Substitutions in a minibinder against a Fido domain-containing protein

The target was a Fido domain-containing protein from Synergistales.

Target sequence: MPLPSIEWLCEDEIWEAISSLKEQYENDPICIINFNPIGYILKLEDISYFFEDNILLLASVIIRSIIQGHPLQDGNKRLGMFLGTYFLEKNGILITATDEAFFETAMEMACGNMRVEQLYCWLQTVCSTEE

Starting binder sequence: SPKNEMFASYLIQLADAAKAGDTERFNKIMKEAQKKDFSVGQQSDLVLIKFAYKIAVKAGKERADELADFLREMAANQ

Predicted structure:
Amino acid sequence: MPLPSIEWLCEDEIWEAISSLKEQYENDPICIINFNPIGYILKLEDISYFFEDNILLLASVIIRSIIQGHPLQDGNKRLGMFLGTYFLEKNGILITATDEAFFETAMEMACGNMRVEQLYCWLQTVCSTEE
Amino acid sequence: SPKNEMFASYLIQLADAAKAGDTERFNKIMKEAQKKDFSVGQQSDLVLIKFAYKIAVKAGKERADELADFLREMAANQ
């Protein structure tokens, strides 16, 4: 049987996530100030051949790109957590950590206290597959 | 830019080490590159390349040669 293909984030899903954050947090300046981290995420599909289907590693890169790449004026932790979770769920992987633990992890990454490899190791301990 | 030229130089060094099958040299270059103040995207590229090399080592020389060619193309596009 062929290996399952990765379900990638598309541009529309990213725009919808940002729009949802704007509606939920009306008084926060949730707006794009740097497109480069979003562009990077959208190009990951182009290089996937060499990285195989390492979904947890890819999710870690997505989360880091948003939280540390800082595409928004405000809301980068929330966006990174949402897009990371959504990407994992599209690919049949659920985060089993509490929301509080995930937010604390996102804060450590935002402060520069966590490398992407450490986030990847953490995801390996808190994710489960439906298969 | 000087940062992009430096990143391209590391990509070429990584490609040469991968082509040679010299894992010790590859890891040394990677450790050095990861200490540099590269952009978030460049840092993410390095992590992905590190994992790609681990896969290539297990898969054999043909895969390592393909990775080396890819790294040289990436360097040329900096």

All structures and outcomes described here were predicted by computation, and none was measured in an experiment.

1. The binder was modified through Val40Tyr and Asp45Pro, and its predicted affinity fell far below that of the starting design. In binder helix 3, Val40 had rested against target Gln68 and Gly69, while Asp45 had touched and hydrogen-bonded to target Tyr40. The variant could not be placed reliably on the target. Proline tends to disrupt helices and tyrosine needs more room than valine, so either could have been responsible. Neither was kept.

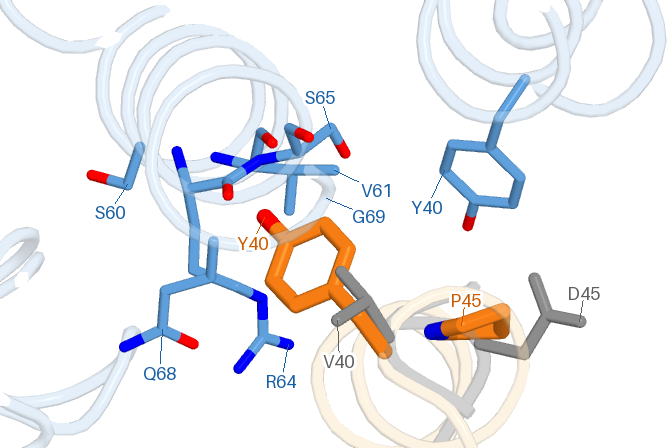
Val40Tyr and Asp45Pro laid onto the earlier pose, with old side chains in gray, new ones in orange and target residues, including Tyr40, Gln68 and Gly69, in blue. Throughout, dashed lines are the polar contacts of just the one model drawn; some don't hold up in repeat predictions, and the text doesn't count them.

2. Lys50Ser with Ile55Val yielded a binder predicted to grip the target more firmly than the starting design. In binder helix 3, Ser50 gave up the lysine's salt bridge to target Glu117, and the shorter Val55 still touched target Glu52 but no longer target Phe51. Binder Arg63 also lost its hydrogen bond to the backbone of target Tyr49. These losses did not explain the gain, but suggested that the salt bridge was dispensable. Both substitutions were carried forward.

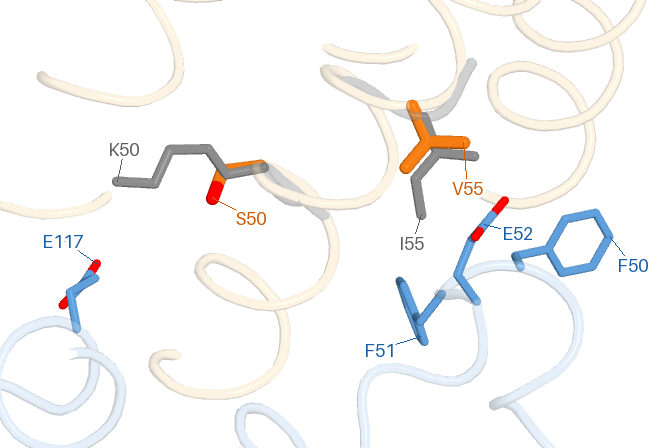
Ile55Val and Lys50Ser with target Phe50, Phe51, Glu52 and Glu117.

3. For Ile49Asn with Val55Tyr, the computed consequence was much weaker binding than in the best design so far. On binder helix 3, Ile49 had only grazed target Phe51, and Val55 had leaned on target Glu52. No dependable bound arrangement emerged. The tyrosine may have been too bulky, or asparagine may have supported the helix less well than isoleucine. The pair was discarded.

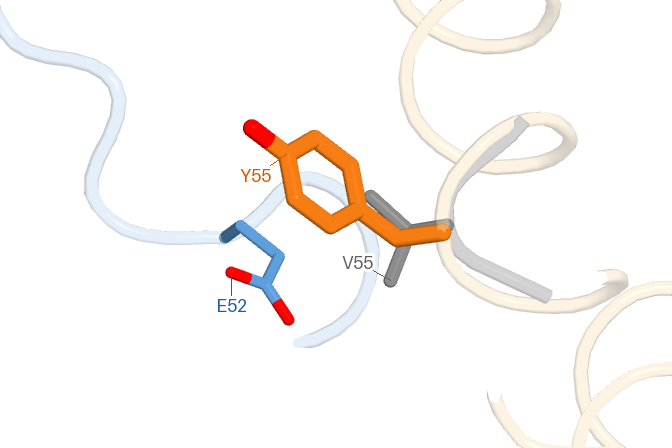
Val55Tyr laid onto the earlier pose beside target Glu52.

4. The variant with Val40Ile and Phe51Tyr was predicted to bind far worse than the best design so far, and was dropped. The binder shifted: its Ile40 met target Gln68 and Gly112 instead of Gln68 and Gly69. Binder Tyr51 kept target Leu57 but left Tyr120, touching target Phe51 and hydrogen-bonding to target Glu52. Binder Gly41 and Asp45 gained polar contacts with target Arg64, and binder Leu48 reached target Val116, but binder Ser44 and Asp45 lost hold of target Tyr40. The new contacts apparently did not make up for the old.

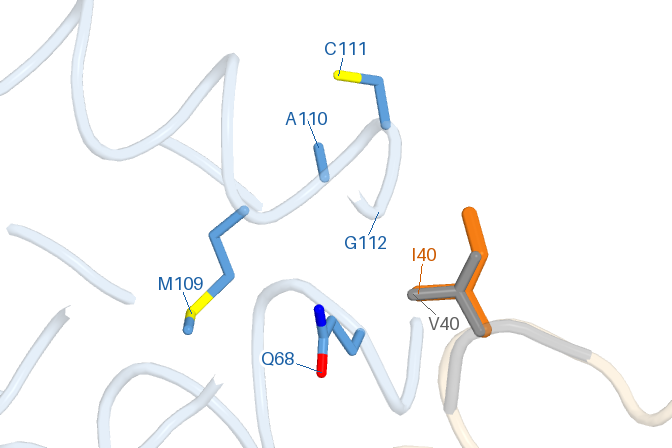
Val40Ile near target Gln68 and Gly112, with the old binder laid onto the new pose.

5. Per the model, Phe51Leu with Phe70Met sharply lowered affinity relative to the best design so far. Binder Phe51 had lain against target Leu57 and Tyr120, and binder Phe70, in helix 4, against target Ile47 and Phe50. The variant had no trustworthy placement and was set aside. Both replacements were hydrophobic, which suggested that at least one site needed the broad, flat surface of an aromatic ring.

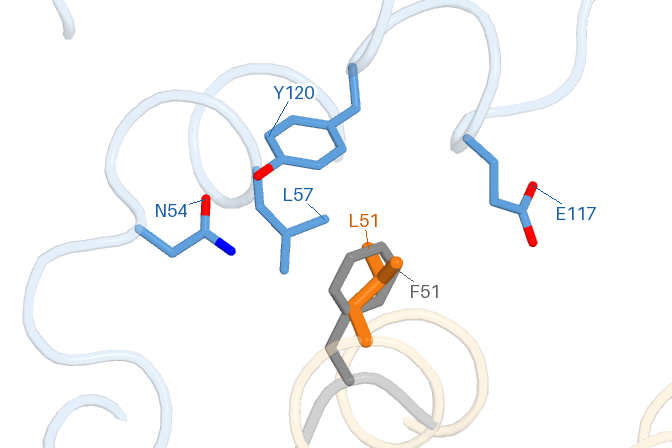
Phe51Leu with target Asn54, Leu57, Glu117 and Tyr120.

6. Through Gln43Asp and Ser44Asn, binder helix 3 was modified, and predicted affinity rose above that of the best design so far. Binder Gln43 had only brushed target Arg64, whereas the negatively charged Asp43 formed a salt bridge with it. Binder Asn44 preserved the serine's contact with target Tyr40 and hydrogen bond to Arg64, and its longer side chain added packing against target Val61 and a hydrogen bond to target Ser65. Binder Val40 also settled against target Arg64. Better charge pairing and longer reach plausibly helped, and both substitutions were kept.

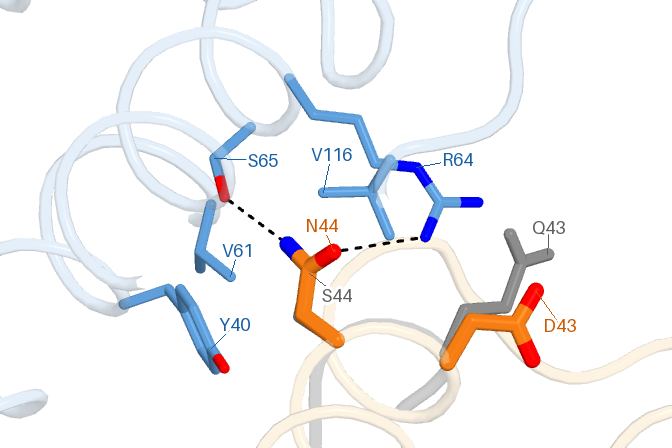
Ser44Asn and Gln43Asp with target Tyr40, Val61, Arg64 and Ser65.

7. Leu48Tyr with Phe70Lys yielded a binder expected to hold the target far less firmly than the best design so far. Binder Leu48 had nestled among target Phe51, Leu57 and Val61, while binder Phe70 had covered target Ile47 and Phe50. No convincing complex was obtained. A bulky ring with a hydroxyl may have crowded the first nonpolar patch, or a charge may have been unwelcome at the second. Neither substitution was retained.

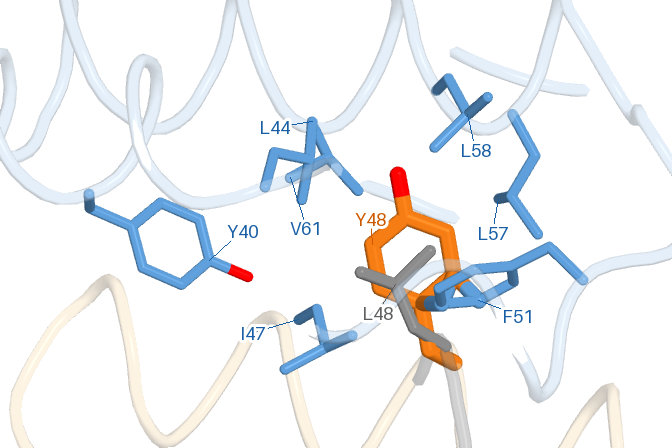
Leu48Tyr among target residues including Phe51, Leu57 and Val61.

8. With Val40Asn and Val47Ile, the predicted consequence was a large loss of binding against the best design so far, which stayed in place. Binder Val40 had pressed against target Arg64 and Gln68, but Asn40 only skimmed target Arg64 and Gly69. Binder Ile47, also in helix 3, kept the valine's contact with target Val116 and lost that with Glu117. Poorer packing at either site could have accounted for the decline.

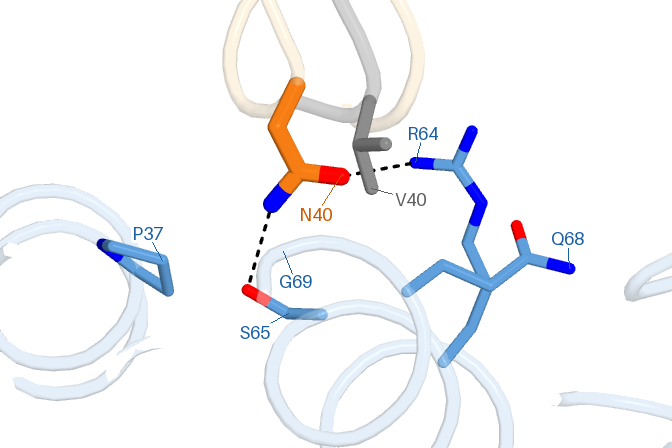
Val40Asn with target Arg64, Gln68 and Gly69.

9. The variant with Glu66Arg and Leu67Asn was predicted to bind about as well as the best design so far, and was not adopted. In binder helix 4, Glu66 had hydrogen-bonded to target Tyr49 and touched target Phe50, whereas Arg66 scarcely reached that tyrosine. Binder Asn67 lay against target Phe50 as leucine had. Elsewhere, binder Asp43, Asn44 and Val55 gained contacts, while binder Asp45 lost its packing against target Tyr40. The two substituted positions seemed tolerant, although opposing effects could have cancelled.

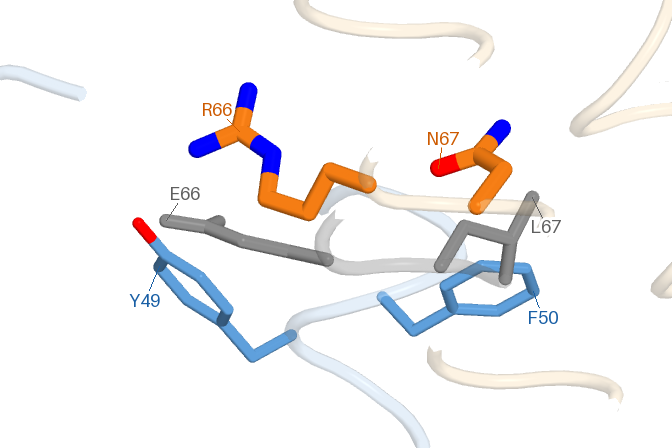
Glu66Arg and Leu67Asn with target Tyr49 and Phe50.

10. According to the model, Asn4Asp with Glu24Lys boosted affinity over the best design so far. These positions, in binder helices 1 and 2 respectively, had no persistent target contact before or after. Binder Asp43 gained packing against target Arg64, but that had also appeared in variant 9 without a net benefit. The contacts therefore offered no clear explanation, though an indirect effect on the binder's fold or charge distribution was possible. Both substitutions were carried forward.

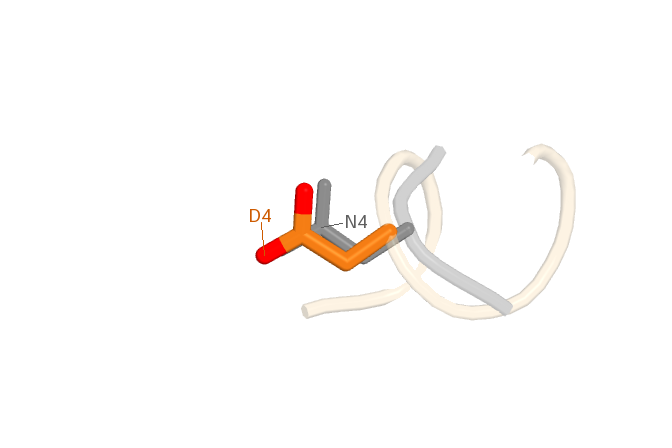
Asn4Asp, with no target residue close enough to be drawn.

11. The binder was altered through Leu14Met and Lys19Gln, and its computed affinity held roughly level with the best design so far. Neither the old nor the new side chains, in binder helix 1, engaged the target consistently, which fitted the outcome. Binder Val55 regained contact with target Glu52, while binder Arg63 stopped resting against target Tyr49. The substitutions were not kept.

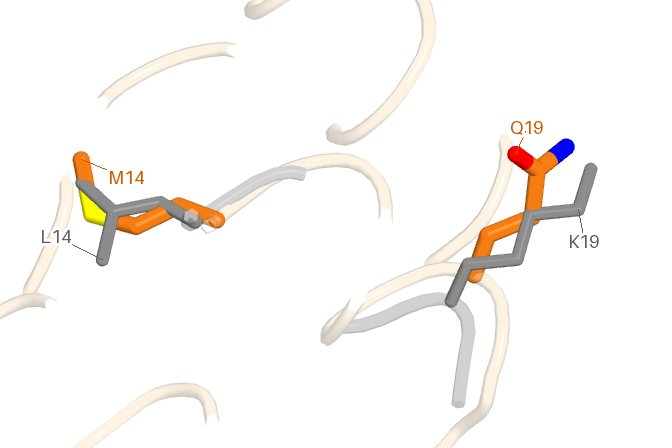
Leu14Met and Lys19Gln, with no target residue near enough to show.

12. Val47Arg with Phe51His gave a binder whose modelled grip was far weaker than that of the best design so far. Binder Val47 had sat against target Val116 and Glu117, and binder Phe51 against target Leu57 and Tyr120. The variant's position on the target was uncertain, so there was no evidence that arginine paired with the nearby glutamate. Making these nonpolar side chains charged or polar probably spoiled their packing, and the pair was rejected.

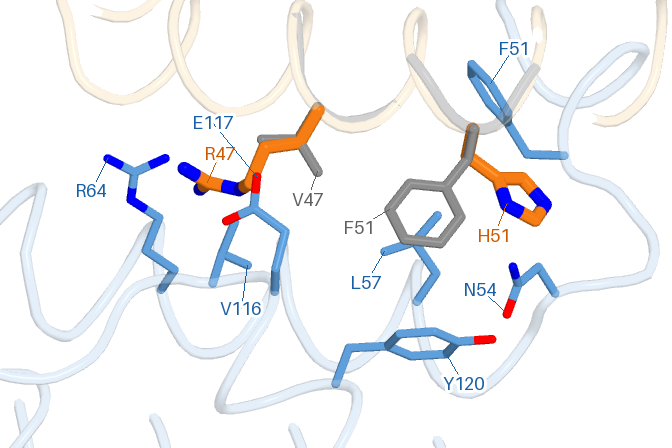
Val47Arg and Phe51His laid onto the earlier pose near target Leu57, Val116, Glu117 and Tyr120.

13. For Asn44Phe with Phe51Arg, the consequence in the model was a steep drop in binding from the best design so far. Binder Asn44 had fitted against target Tyr40 and Val61, hydrogen-bonding to target Arg64 and the Val61 backbone. A phenylalanine side chain could not supply those bonds, and arginine was probably a poor match for target Leu57 and Tyr120. The variant found no reliable binding orientation and was discarded.

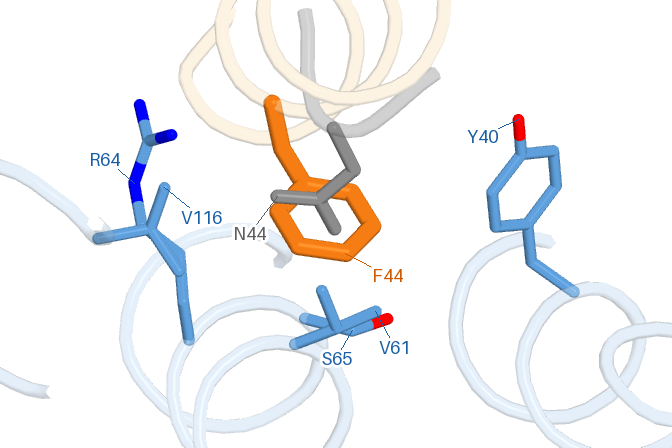
Asn44Phe with target Tyr40, Val61, Arg64 and Ser65.

14. The variant with Arg63Lys and Leu67Phe was expected to bind about as tightly as the best design so far, which was retained. In binder helix 4, Lys63 kept the arginine's hydrogen bond to target Tyr49 and contact with target Phe50, but not its packing against the tyrosine. Binder Phe67 touched target Phe50 as leucine had, and binder Glu66 lost its hydrogen bond to target Tyr49. This patch again appeared to accept varied side chains.

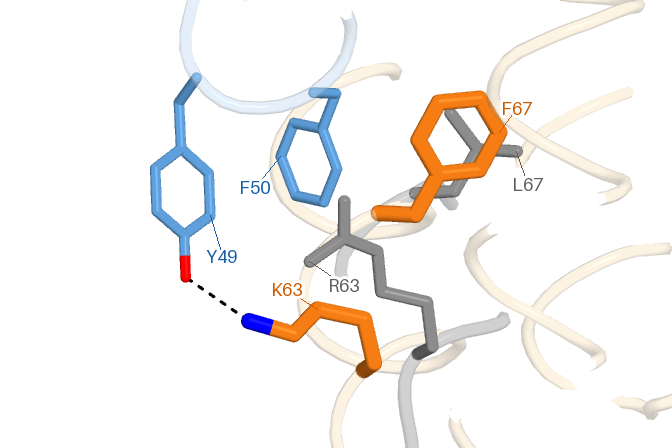
Arg63Lys and Leu67Phe with target Tyr49 and Phe50.

15. Per the model, Asn44Leu with Asp45Trp greatly reduced affinity compared with the best design so far. Binder Asn44 had hydrogen-bonded to target Arg64 and the Val61 backbone, and binder Asp45 to target Tyr40. No credible complex emerged, and the variant was dropped. This stretch seemed to need compact hydrogen-bonding groups more than extra hydrophobic surface, though the two substitutions could not be judged separately.

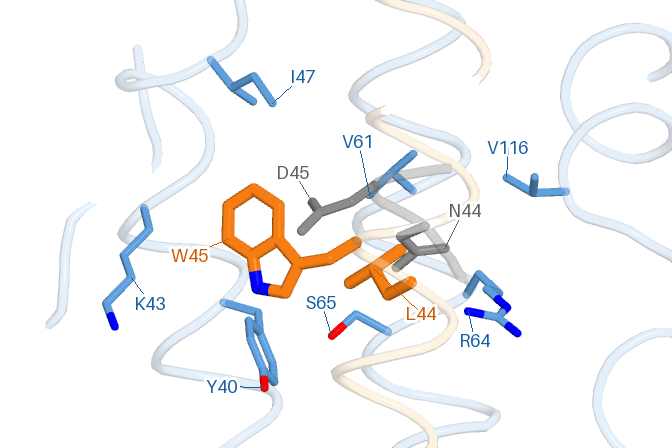
Asn44Leu and Asp45Trp with target Tyr40, Lys43, Val61 and Arg64.

16. Val40Thr with Asp43Gln yielded a binder predicted to grip less firmly than the best design so far. Binder Thr40, similar in shape to valine but more polar, stayed against target Arg64 and Gly69 and lost Gln68. Binder Gln43 offered target Arg64 a hydrogen bond in place of the aspartate's salt bridge and packing. Together with variant 6, this suggested a benefit from negative charge here, although neither variant isolated it. The pair was not kept.

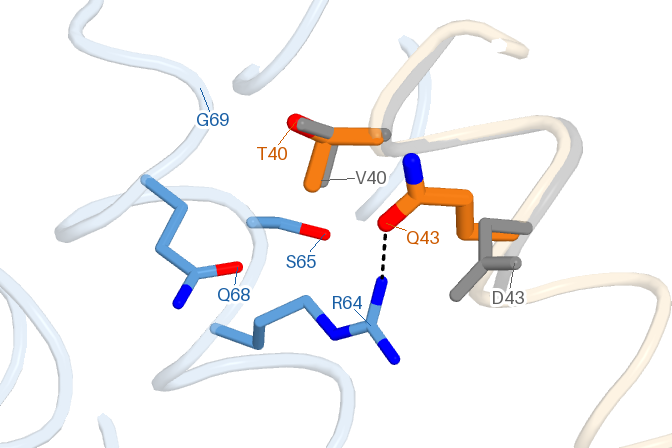
Val40Thr and Asp43Gln with target Arg64, Ser65, Gln68 and Gly69.

17. Gln34Ile with Leu67Phe gave a binder whose predicted grip was about as firm as that of the best design so far. Gln34, in binder helix 2, had made only glancing contact with target Glu117, and Ile34 made no lasting contact. Binder Phe67 again took over the leucine's contact with target Phe50. Binder Phe70 gained contact with target Phe51, while binder Glu66 once more lost its hydrogen bond to target Tyr49. These changes may have been minor or offsetting, and the variant was not adopted.

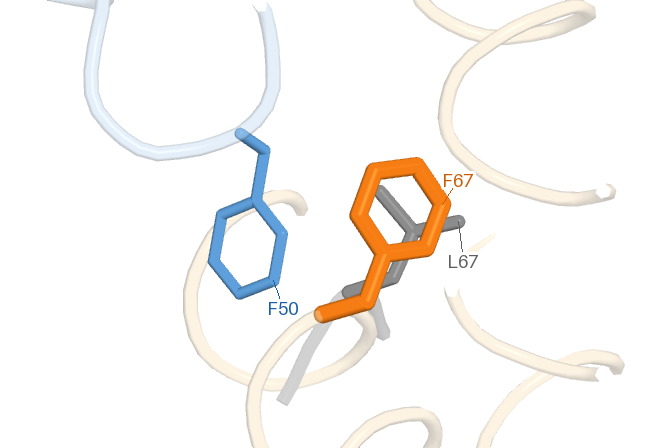
Leu67Phe beside target Phe50.

The best design overall was variant 10, which carried Asn4Asp, Glu24Lys, Gln43Asp, Ser44Asn, Lys50Ser and Ile55Val. It was predicted to bind far better than the starting design, and its interface was modelled with confidence.

Final binder sequence: SPKDEMFASYLIQLADAAKAGDTKRFNKIMKEAQKKDFSVGQDNDLVLISFAYKVAVKAGKERADELADFLREMAANQ

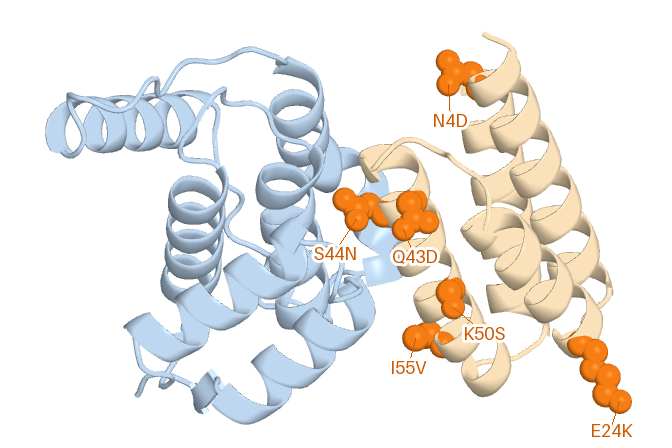
The whole final complex, with the target in pale blue, the binder in pale orange and the side chains that differ from the start as orange spheres.

The predictions favored an interface carried mainly by binder helix 3, with a polar cluster beside a hydrophobic one. Because substitutions came in pairs, the preferences at single positions remained inferences. In the polar cluster, the favored binder residues were an acidic Asp43 facing target Arg64, a compact Asn44 hydrogen-bonding to target Arg64 and the Val61 backbone, and Asp45 hydrogen-bonding to target Tyr40.

For packing, the predictions favored closely fitted nonpolar side chains: binder Val40 against target Arg64, Gln68 and Gly69; binder Val47 against target Val116 and Glu117; and binder Leu48 against target Phe51, Leu57 and Val61, with binder Ala52 alongside. Phenylalanine was preferred at binder position 51, facing target Leu57 and Tyr120, and at binder position 70, facing target Ile47 and Phe50. Binder positions 63, 66 and 67 were more permissive, and binder position 50 needed no salt bridge.

The changes to avoid, by these predictions, were bulky hydrophobic residues or proline in the binder's polar cluster, and charged or polar replacements at its positions 40, 47, 48, 51 and 70. Even conservative choices, such as isoleucine at binder position 40 or 47 and tyrosine or leucine at 51, appeared only in variants predicted to bind far worse.